Minibinder design against a gammaproteobacterial gamma-glutamylcyclotransferase

A helical tyrosine, with a leucine and an isoleucine beside it, marks the binding site on this gamma-glutamylcyclotransferase from Gammaproteobacteria. Acidic and basic side chains surround this hydrophobic patch. All structures and binding outcomes here are computed predictions, and none comes from an experiment.

Target sequence: MPSVTNYYFGYGSNLSKDQMFVRCPESSYLTSGRLSDYSWFINTRGYASIRQNLNDFVLGEIFTLTGKDIELLDIYESVAEGMYEKFIMSVSTLNGDIDCLVYVATDNENGQPQAEYIERINHGIKSANLPSAYVQKSIRPFIPES

Starting 72-residue binder: MELYEDFSDKISEEEFKKLNAEFNEKLLEAFSGSKAFTPEEKEERLERIYEELAKKYNPEAVEKLVSIITRQ

In silico complex, binder last:
């Protein structure tokens, strides 16, 4: 069977293009995106997730993935162990909406970030060039600047 | 690439690409079939991957790759 390319929306440490290219070696960066009606947070395991919240939004990066990339990403996200679940969501871009694979943690409660994760999120913020207003409003309540 | 620069004092860029490719293949082998593993079982499998790769590549580079890349 030929490889299937899917669009993937990353909003956590995979905002770092370097981390994405190492984890998913056949992936390509496509564009930035906006997921409406969700809020970003750190869960009790200390990692990023999102949950539905009308009139809020999540900014992130869209990548193309091959089938092999998705197999690897499922391992990194511990899908088989039930840590993250996979969804298809419509993500807005400058050139229209794209249906993207999105990983959402099953742990839906606020917690504190893992110490090592703080640095990886801050690298992702720089890599994605996220607007400072978004970072201050949505990320900094959980992730100190490092 | 900026992630490689964190490794550049331990491993060449060419060797890093080979290491990363082998690491990802070993992940697919160890975790294929959609079977869920306990935290202990995952740690044991990652430890075996580390041991195998450390025979071929700089052990500090292998340890760093495993610790940085396998976290969410």
């Amino acid at each position: 069977m030929p490889s299937v390319t899917n669009y993937y929306f990353g909003y956590g440490s995979n905002l770092s293009k370097d981390q994405m290219f190492v984890r998913c070696p056949e992936s390509s960066y496509l564009t930035s995106g906006r997921l409406s009606d969700y809020s970003w947070f750190i869960n009790t395991r200390g990692y990023a997730s999102i949950r539905q919240n009308l009139n809020d939004f999540v900014l992130g990066e869209i990548f193309t993935l091959t089938g092999k990339d998705i197999e690897l990403l499922d391992i990194y996200e511990s899908v088989a162990e039930g840590m993250y679940e996979k969804f298809i969501m419509s993500v807005s871009t400058l050139n229209g909406d794209i249906d993207c694979l999105v990983y959402v943690a099953t742990d839906n409660e606020n917690g504190q970030p893992q110490a090592e994760y703080i640095e990886r999120i801050n690298h992702g913020i720089k890599s994605a060039n996220l607007p400072s207003a978004y970072v201050q409003k949505s990320i900094r309540p959980f992730i100190p600047e490092s | 690439m900026e992630l490689y620069e964190d490794f550049s004092d331990k491993i060449s860029e060419e060797e890093f690409k080979k290491l990363n490719a082998e690491f990802n293949e070993k992940l697919l082998e160890a975790f294929s079939g959609s079977k869920a593993f306990t935290p202990e079982e995952k740690e044991e499998r990652l430890e075996r991957i580390y041991e195998e790769l450390a025979k071929k590549y700089n052990p500090e580079a292998v340890e760093k790759l495993v610790s940085i890349i396998t976290r969410q």

Each candidate adds mutations to the reference, the best binder so far, which is initially the starting design.

Predicted binding after p.Leu27Tyr + p.Leu28Tyr is weaker. On binder helix 2, residue 27 shifts from target Leu72 to Ile75 while keeping Tyr76, and residue 28 adds a hydrogen bond to target Glu71. Binder Asn24 also loses target Leu72, so the two rings may fit this patch less snugly than leucines.

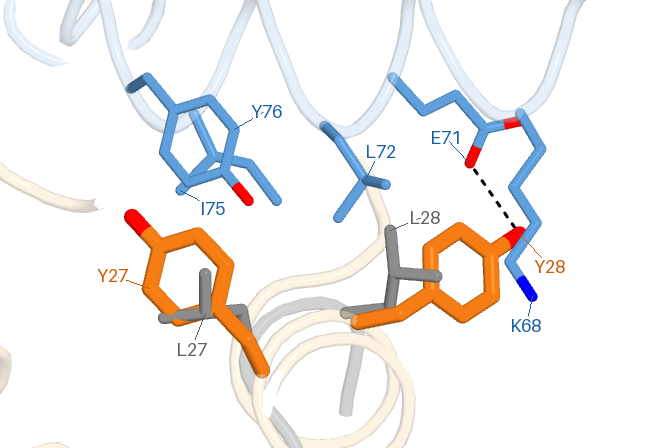
Binder p.Leu27Tyr + p.Leu28Tyr near target Glu71, Leu72, Ile75 and Tyr76, with old side chains gray, new ones orange and target residues blue. Each close-up shows one of several predicted models, with close polar atoms joined by dashes; the text goes by what most predictions agree on, which may be fewer bonds.

Once p.Asp6Lys + p.Arg71Lys + p.Gln72Pro is introduced, the modelled interaction stays about as strong. Lys6, on binder helix 1, gains a salt bridge to target Glu119, while tail residue 71 loses one to Glu116. Binder Pro72 makes fewer hydrogen bonds but still rests against target Tyr47 and Tyr84. Gains and losses may cancel, and the reference stands.

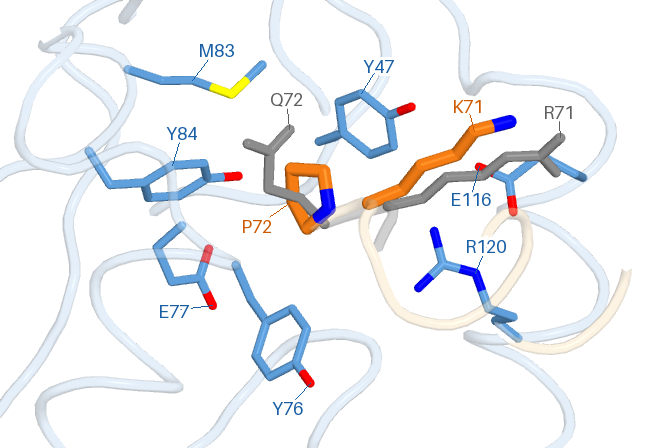
Binder p.Arg71Lys + p.Gln72Pro near target Tyr47, Tyr84 and Glu116.

The p.Leu3Phe + p.Asn24Ile candidate, set against the reference, is predicted to bind more strongly. Phe3, on binder helix 1, adds target Gln19 to its contacts with Asp18 and Val22. Binder residue 24 gives up hydrogen bonds to target Val22 and Tyr76, keeps Leu72 and gains Pro25. Broader nonpolar contact plausibly helps, though neither mutation is tested alone. This becomes the reference.

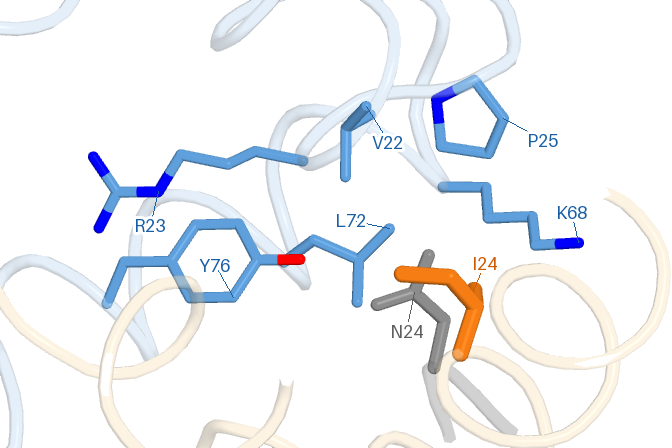
Binder p.Asn24Ile near target Val22, Pro25, Leu72 and Tyr76.

The model suggests that p.Phe3His + p.Lys42Asn + p.Gln72Glu leaves affinity lower than before. Binder residue 3 loses its steady contacts, and residue 42, on helix 3, loses a hydrogen bond to target Ser78 and a salt bridge to Glu81. Binder Glu72 stays against target Tyr47 and Tyr84 without the glutamine's hydrogen bonds. Any of these losses could be responsible.

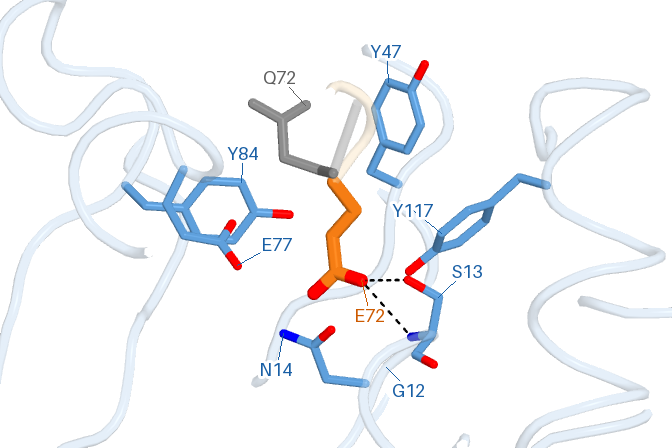
Binder p.Gln72Glu near target Ser13, Tyr47, Glu77 and Tyr84.

Computed binding after p.Ser34Thr + p.Lys35Tyr + p.Arg71Asn is weaker. Binder loop residues 34 and 35 only graze the target, before and after. Binder residue 71 exchanges its salt bridge with target Glu116 for contact with Tyr47. That bridge was lost earlier without a net penalty, so it is an incomplete explanation.

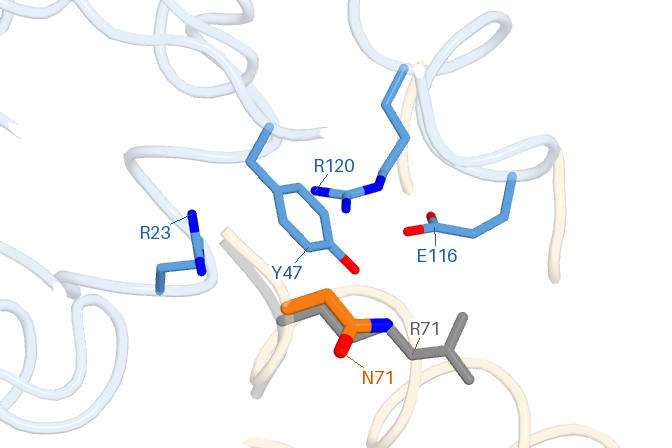
Binder p.Arg71Asn near target Arg23, Tyr47 and Glu116.

With p.Ile24Asp + p.Leu65Trp in place, the predicted interaction weakens. Binder Asp24 regains a hydrogen bond to target Tyr76 but loses Pro25, while Trp65, on binder helix 4, makes fuller contact with target Val22. Placing a charge against target Leu72 may cost more than the hydrogen bond returns, although the bulky tryptophan could also contribute.

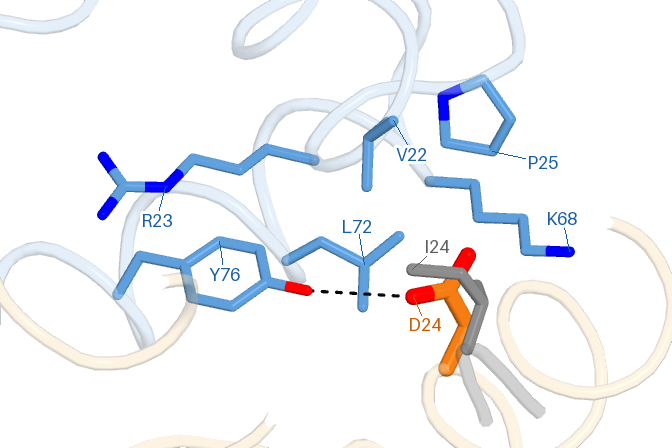
Binder p.Ile24Asp near target Pro25, Leu72 and Tyr76.

The p.Glu25Met + p.Ala36Asp candidate is modelled as roughly equivalent to the reference, which is kept. Binder residue 25 loses its salt bridge to target Lys68, and loop residue 36 largely withdraws from target Ala80 and Glu81. New packing by binder Leu27, Leu28 and Phe37 may compensate.

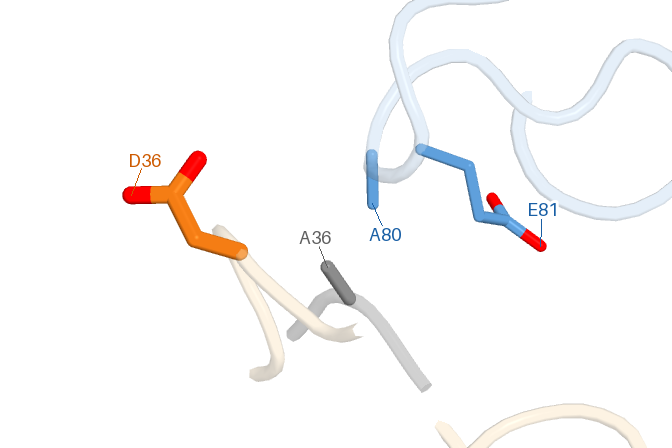
Binder p.Ala36Asp near target Ala80 and Glu81.

According to the model, p.Ser32Gly + p.Thr70Met + p.Gln72Pro leaves affinity higher than before. Where binder Thr70 only brushed the target, the longer, nonpolar Met70 lies against target Ile75 and Tyr76. Binder Pro72 retains backbone hydrogen bonds to target Ser13 and Arg120 and contact with Tyr47 and Tyr84, while Gly32 in the binder loop makes only light contact. Met70 is a plausible source of the gain, but no candidate isolates it. All three mutations enter the reference.

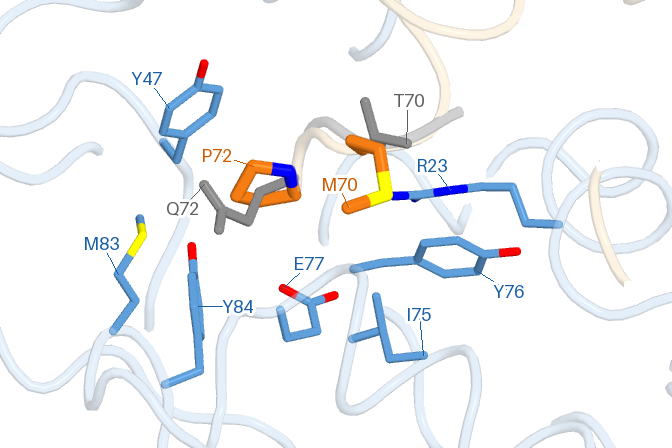
Binder p.Thr70Met + p.Gln72Pro near target Tyr47, Ile75, Tyr76 and Tyr84.

Predicted binding after p.Phe16Leu + p.Phe31Tyr + p.Lys42Asp is far weaker. On binder helix 2, residue 16 loses target Val22, while residue 31 stays on Ile75. Binder Asp42 forfeits the lysine's bonds to target Ser78 and Glu81. Reversing the charge near that glutamate probably contributes to the large drop.

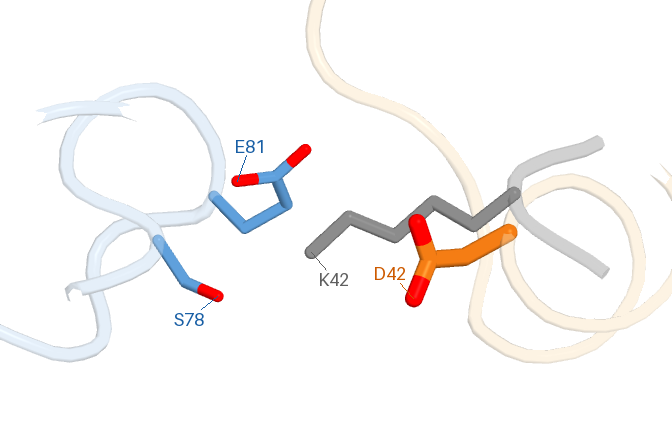
Binder p.Lys42Asp near target Ser78 and Glu81.

Once p.Phe16His + p.Asn20Glu + p.Lys42Arg is introduced, the computed interaction weakens. Binder His16 loses target Val22, residue 20 no longer hydrogen-bonds to that valine's backbone, and binder helix 1 sheds contacts with target Asp18 and Gln19. Binder Arg42 loses target Ser78 but keeps the Glu81 bridge. The trouble may lie around the valine, since a charged glutamate cannot replace asparagine as a hydrogen bond donor.

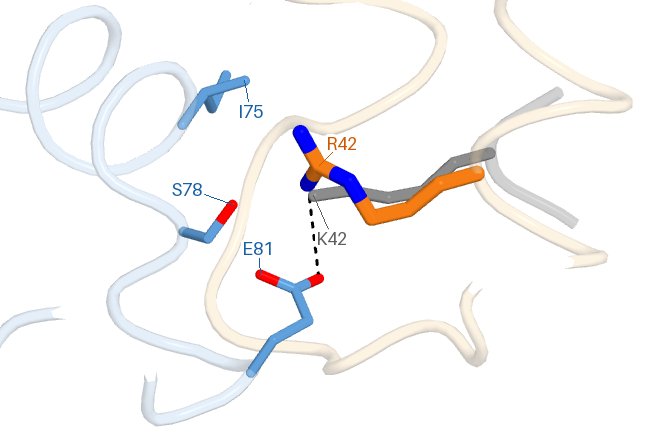
Binder p.Lys42Arg near target Ile75, Ser78 and Glu81.

Set against the reference, p.Phe31Leu + p.Lys42Arg is expected to bind about equally well. Binder Leu31 still covers target Ile75, and binder Arg42 preserves the bonds to target Ser78 and Glu81 while adding one to the Ile75 backbone. Conserving hydrophobicity and charge seems sufficient here, but neither mutation is carried forward.

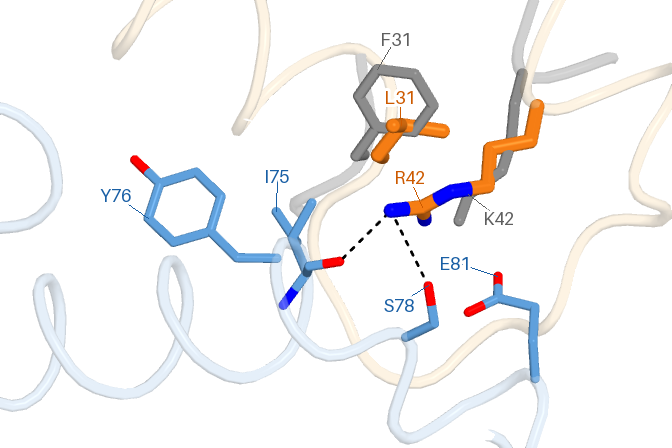
Binder p.Phe31Leu + p.Lys42Arg near target Ile75, Ser78 and Glu81.

The model suggests that p.Phe3Ile + p.Leu28Thr lowers affinity. Binder residue 3 loses target Val22. Binder Leu28 lay across target Lys68, Glu71 and Leu72, whereas the short, polar threonine scarcely reaches the last two. Reduced packing is the likely cause.

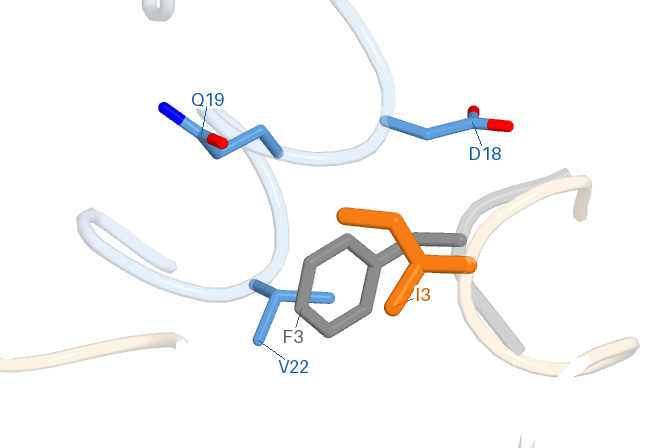
Binder p.Phe3Ile near target Asp18, Gln19 and Val22.

Modelled binding after p.Phe16Tyr + p.Pro72Gly is weaker. Binder Tyr16 only skims target Val22, and Gly72, lacking a side chain, gives up target Tyr47 and Tyr84. Target Arg120 finds new backbone partners near the binder's tail, but these apparently do not replace the lost packing.

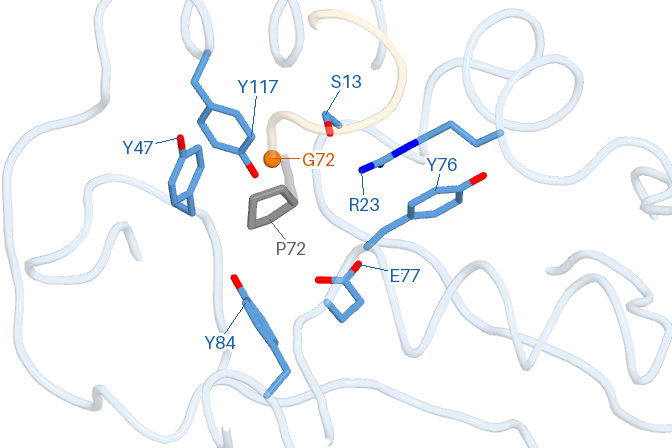
Binder p.Pro72Gly near target Ser13, Tyr47 and Tyr84.

With p.Pro39Phe + p.Ile68Glu + p.Arg71Met introduced, the predicted interaction persists at similar strength. Binder residue 39 remains off the interface. On binder helix 4, Glu68 forms salt bridges with target Arg23 and Arg120, but neighboring Ile69 loses its hold on Arg23. Binder Met71 trades the bridge to target Glu116 for packing against Glu116, Tyr117 and Arg120. These exchanges appear to balance, and the reference stays.

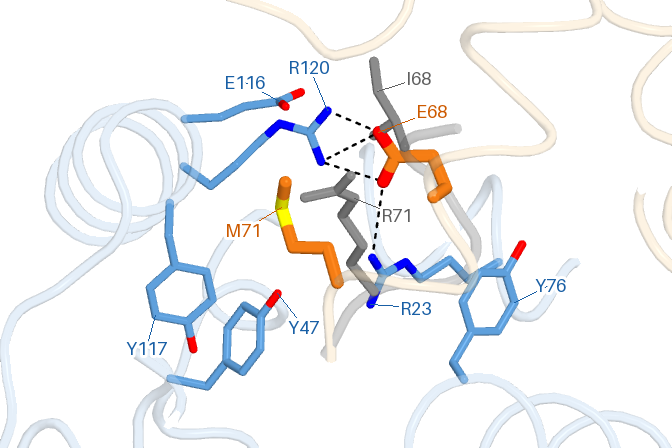
Binder p.Ile68Glu + p.Arg71Met near target Arg23, Glu116, Tyr117 and Arg120.

The p.Phe3Trp + p.Phe16Val candidate is predicted to bind about as well as the reference, which is retained. Binder residue 3 keeps only a glancing contact with target Val22, and binder residue 16 loses that valine. The contacts do not explain why these losses are tolerated.

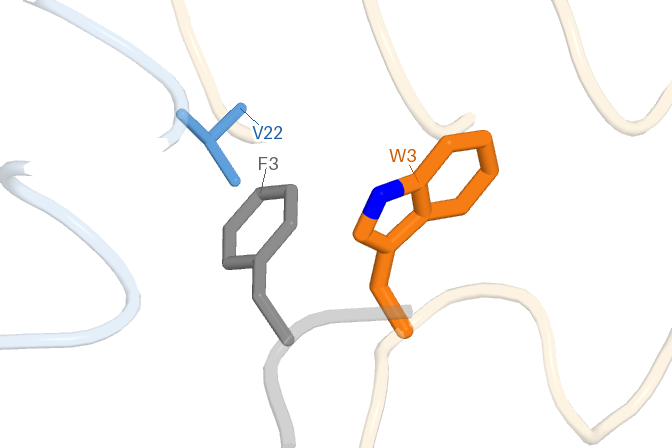
Binder p.Phe3Trp near target Val22, with the old binder superimposed on the new pose.

The model suggests that p.Phe37Ile + p.Lys42Ile + p.Ile69Gln leaves affinity about where it was. Binder residues 37 and 42 lose their polar bonds to target Glu81, although Ile42 rests against it. Binder Gln69 leaves target Tyr76 and hydrogen-bonds to Arg23 through its side chain. A new backbone bond from binder Ile68 to that arginine may help offset the losses. The reference is unchanged.

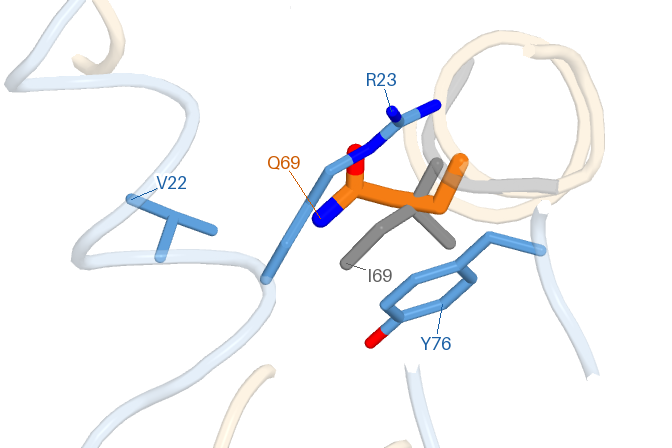
Binder p.Ile69Gln near target Val22, Arg23 and Tyr76.

The best design overall carries p.Leu3Phe + p.Asn24Ile + p.Ser32Gly + p.Thr70Met + p.Gln72Pro. It is predicted to bind far better than the starting design, and its interface is modelled with confidence.

Final sequence: MEFYEDFSDKISEEEFKKLNAEFIEKLLEAFGGSKAFTPEEKEERLERIYEELAKKYNPEAVEKLVSIIMRP

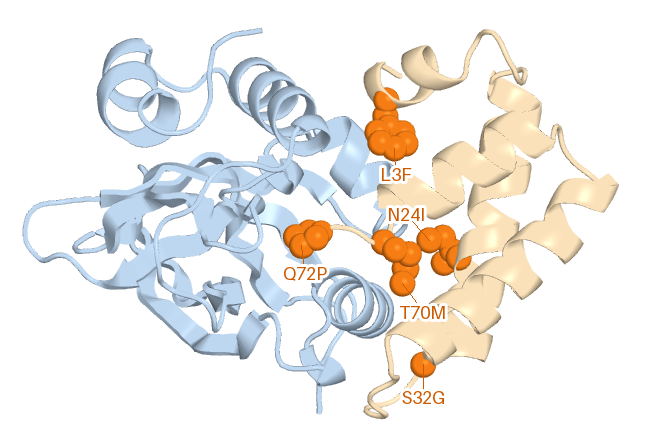
The final complex, with the target pale blue, the binder pale orange and side chains that differ from the start as orange spheres.

The predictions favor nonpolar coverage of target Pro25, Leu72, Ile75 and Tyr76, supplied by binder Ile24, Leu27, Leu28, Met70 and phenylalanine or leucine at 31. At the tail, they favor a residue such as Pro72 that packs against target Tyr47 and Tyr84 while its backbone bonds to Ser13 and Arg120. Binder Phe3, Phe16 and Asn20 surround target Val22, although one candidate replaces both rings without a predicted cost. Lysine or arginine at binder position 42 suits target Ser78 and Glu81, and isoleucine is tolerated in one combination.

The predictions disfavor candidates with acidic residues at binder positions 20, 24, 42 or 72, paired tyrosines at 27 and 28, threonine at 28 or glycine at 72. Candidates that add salt bridges show no net gain. Because every candidate combines mutations, these preferences for individual positions remain inferences.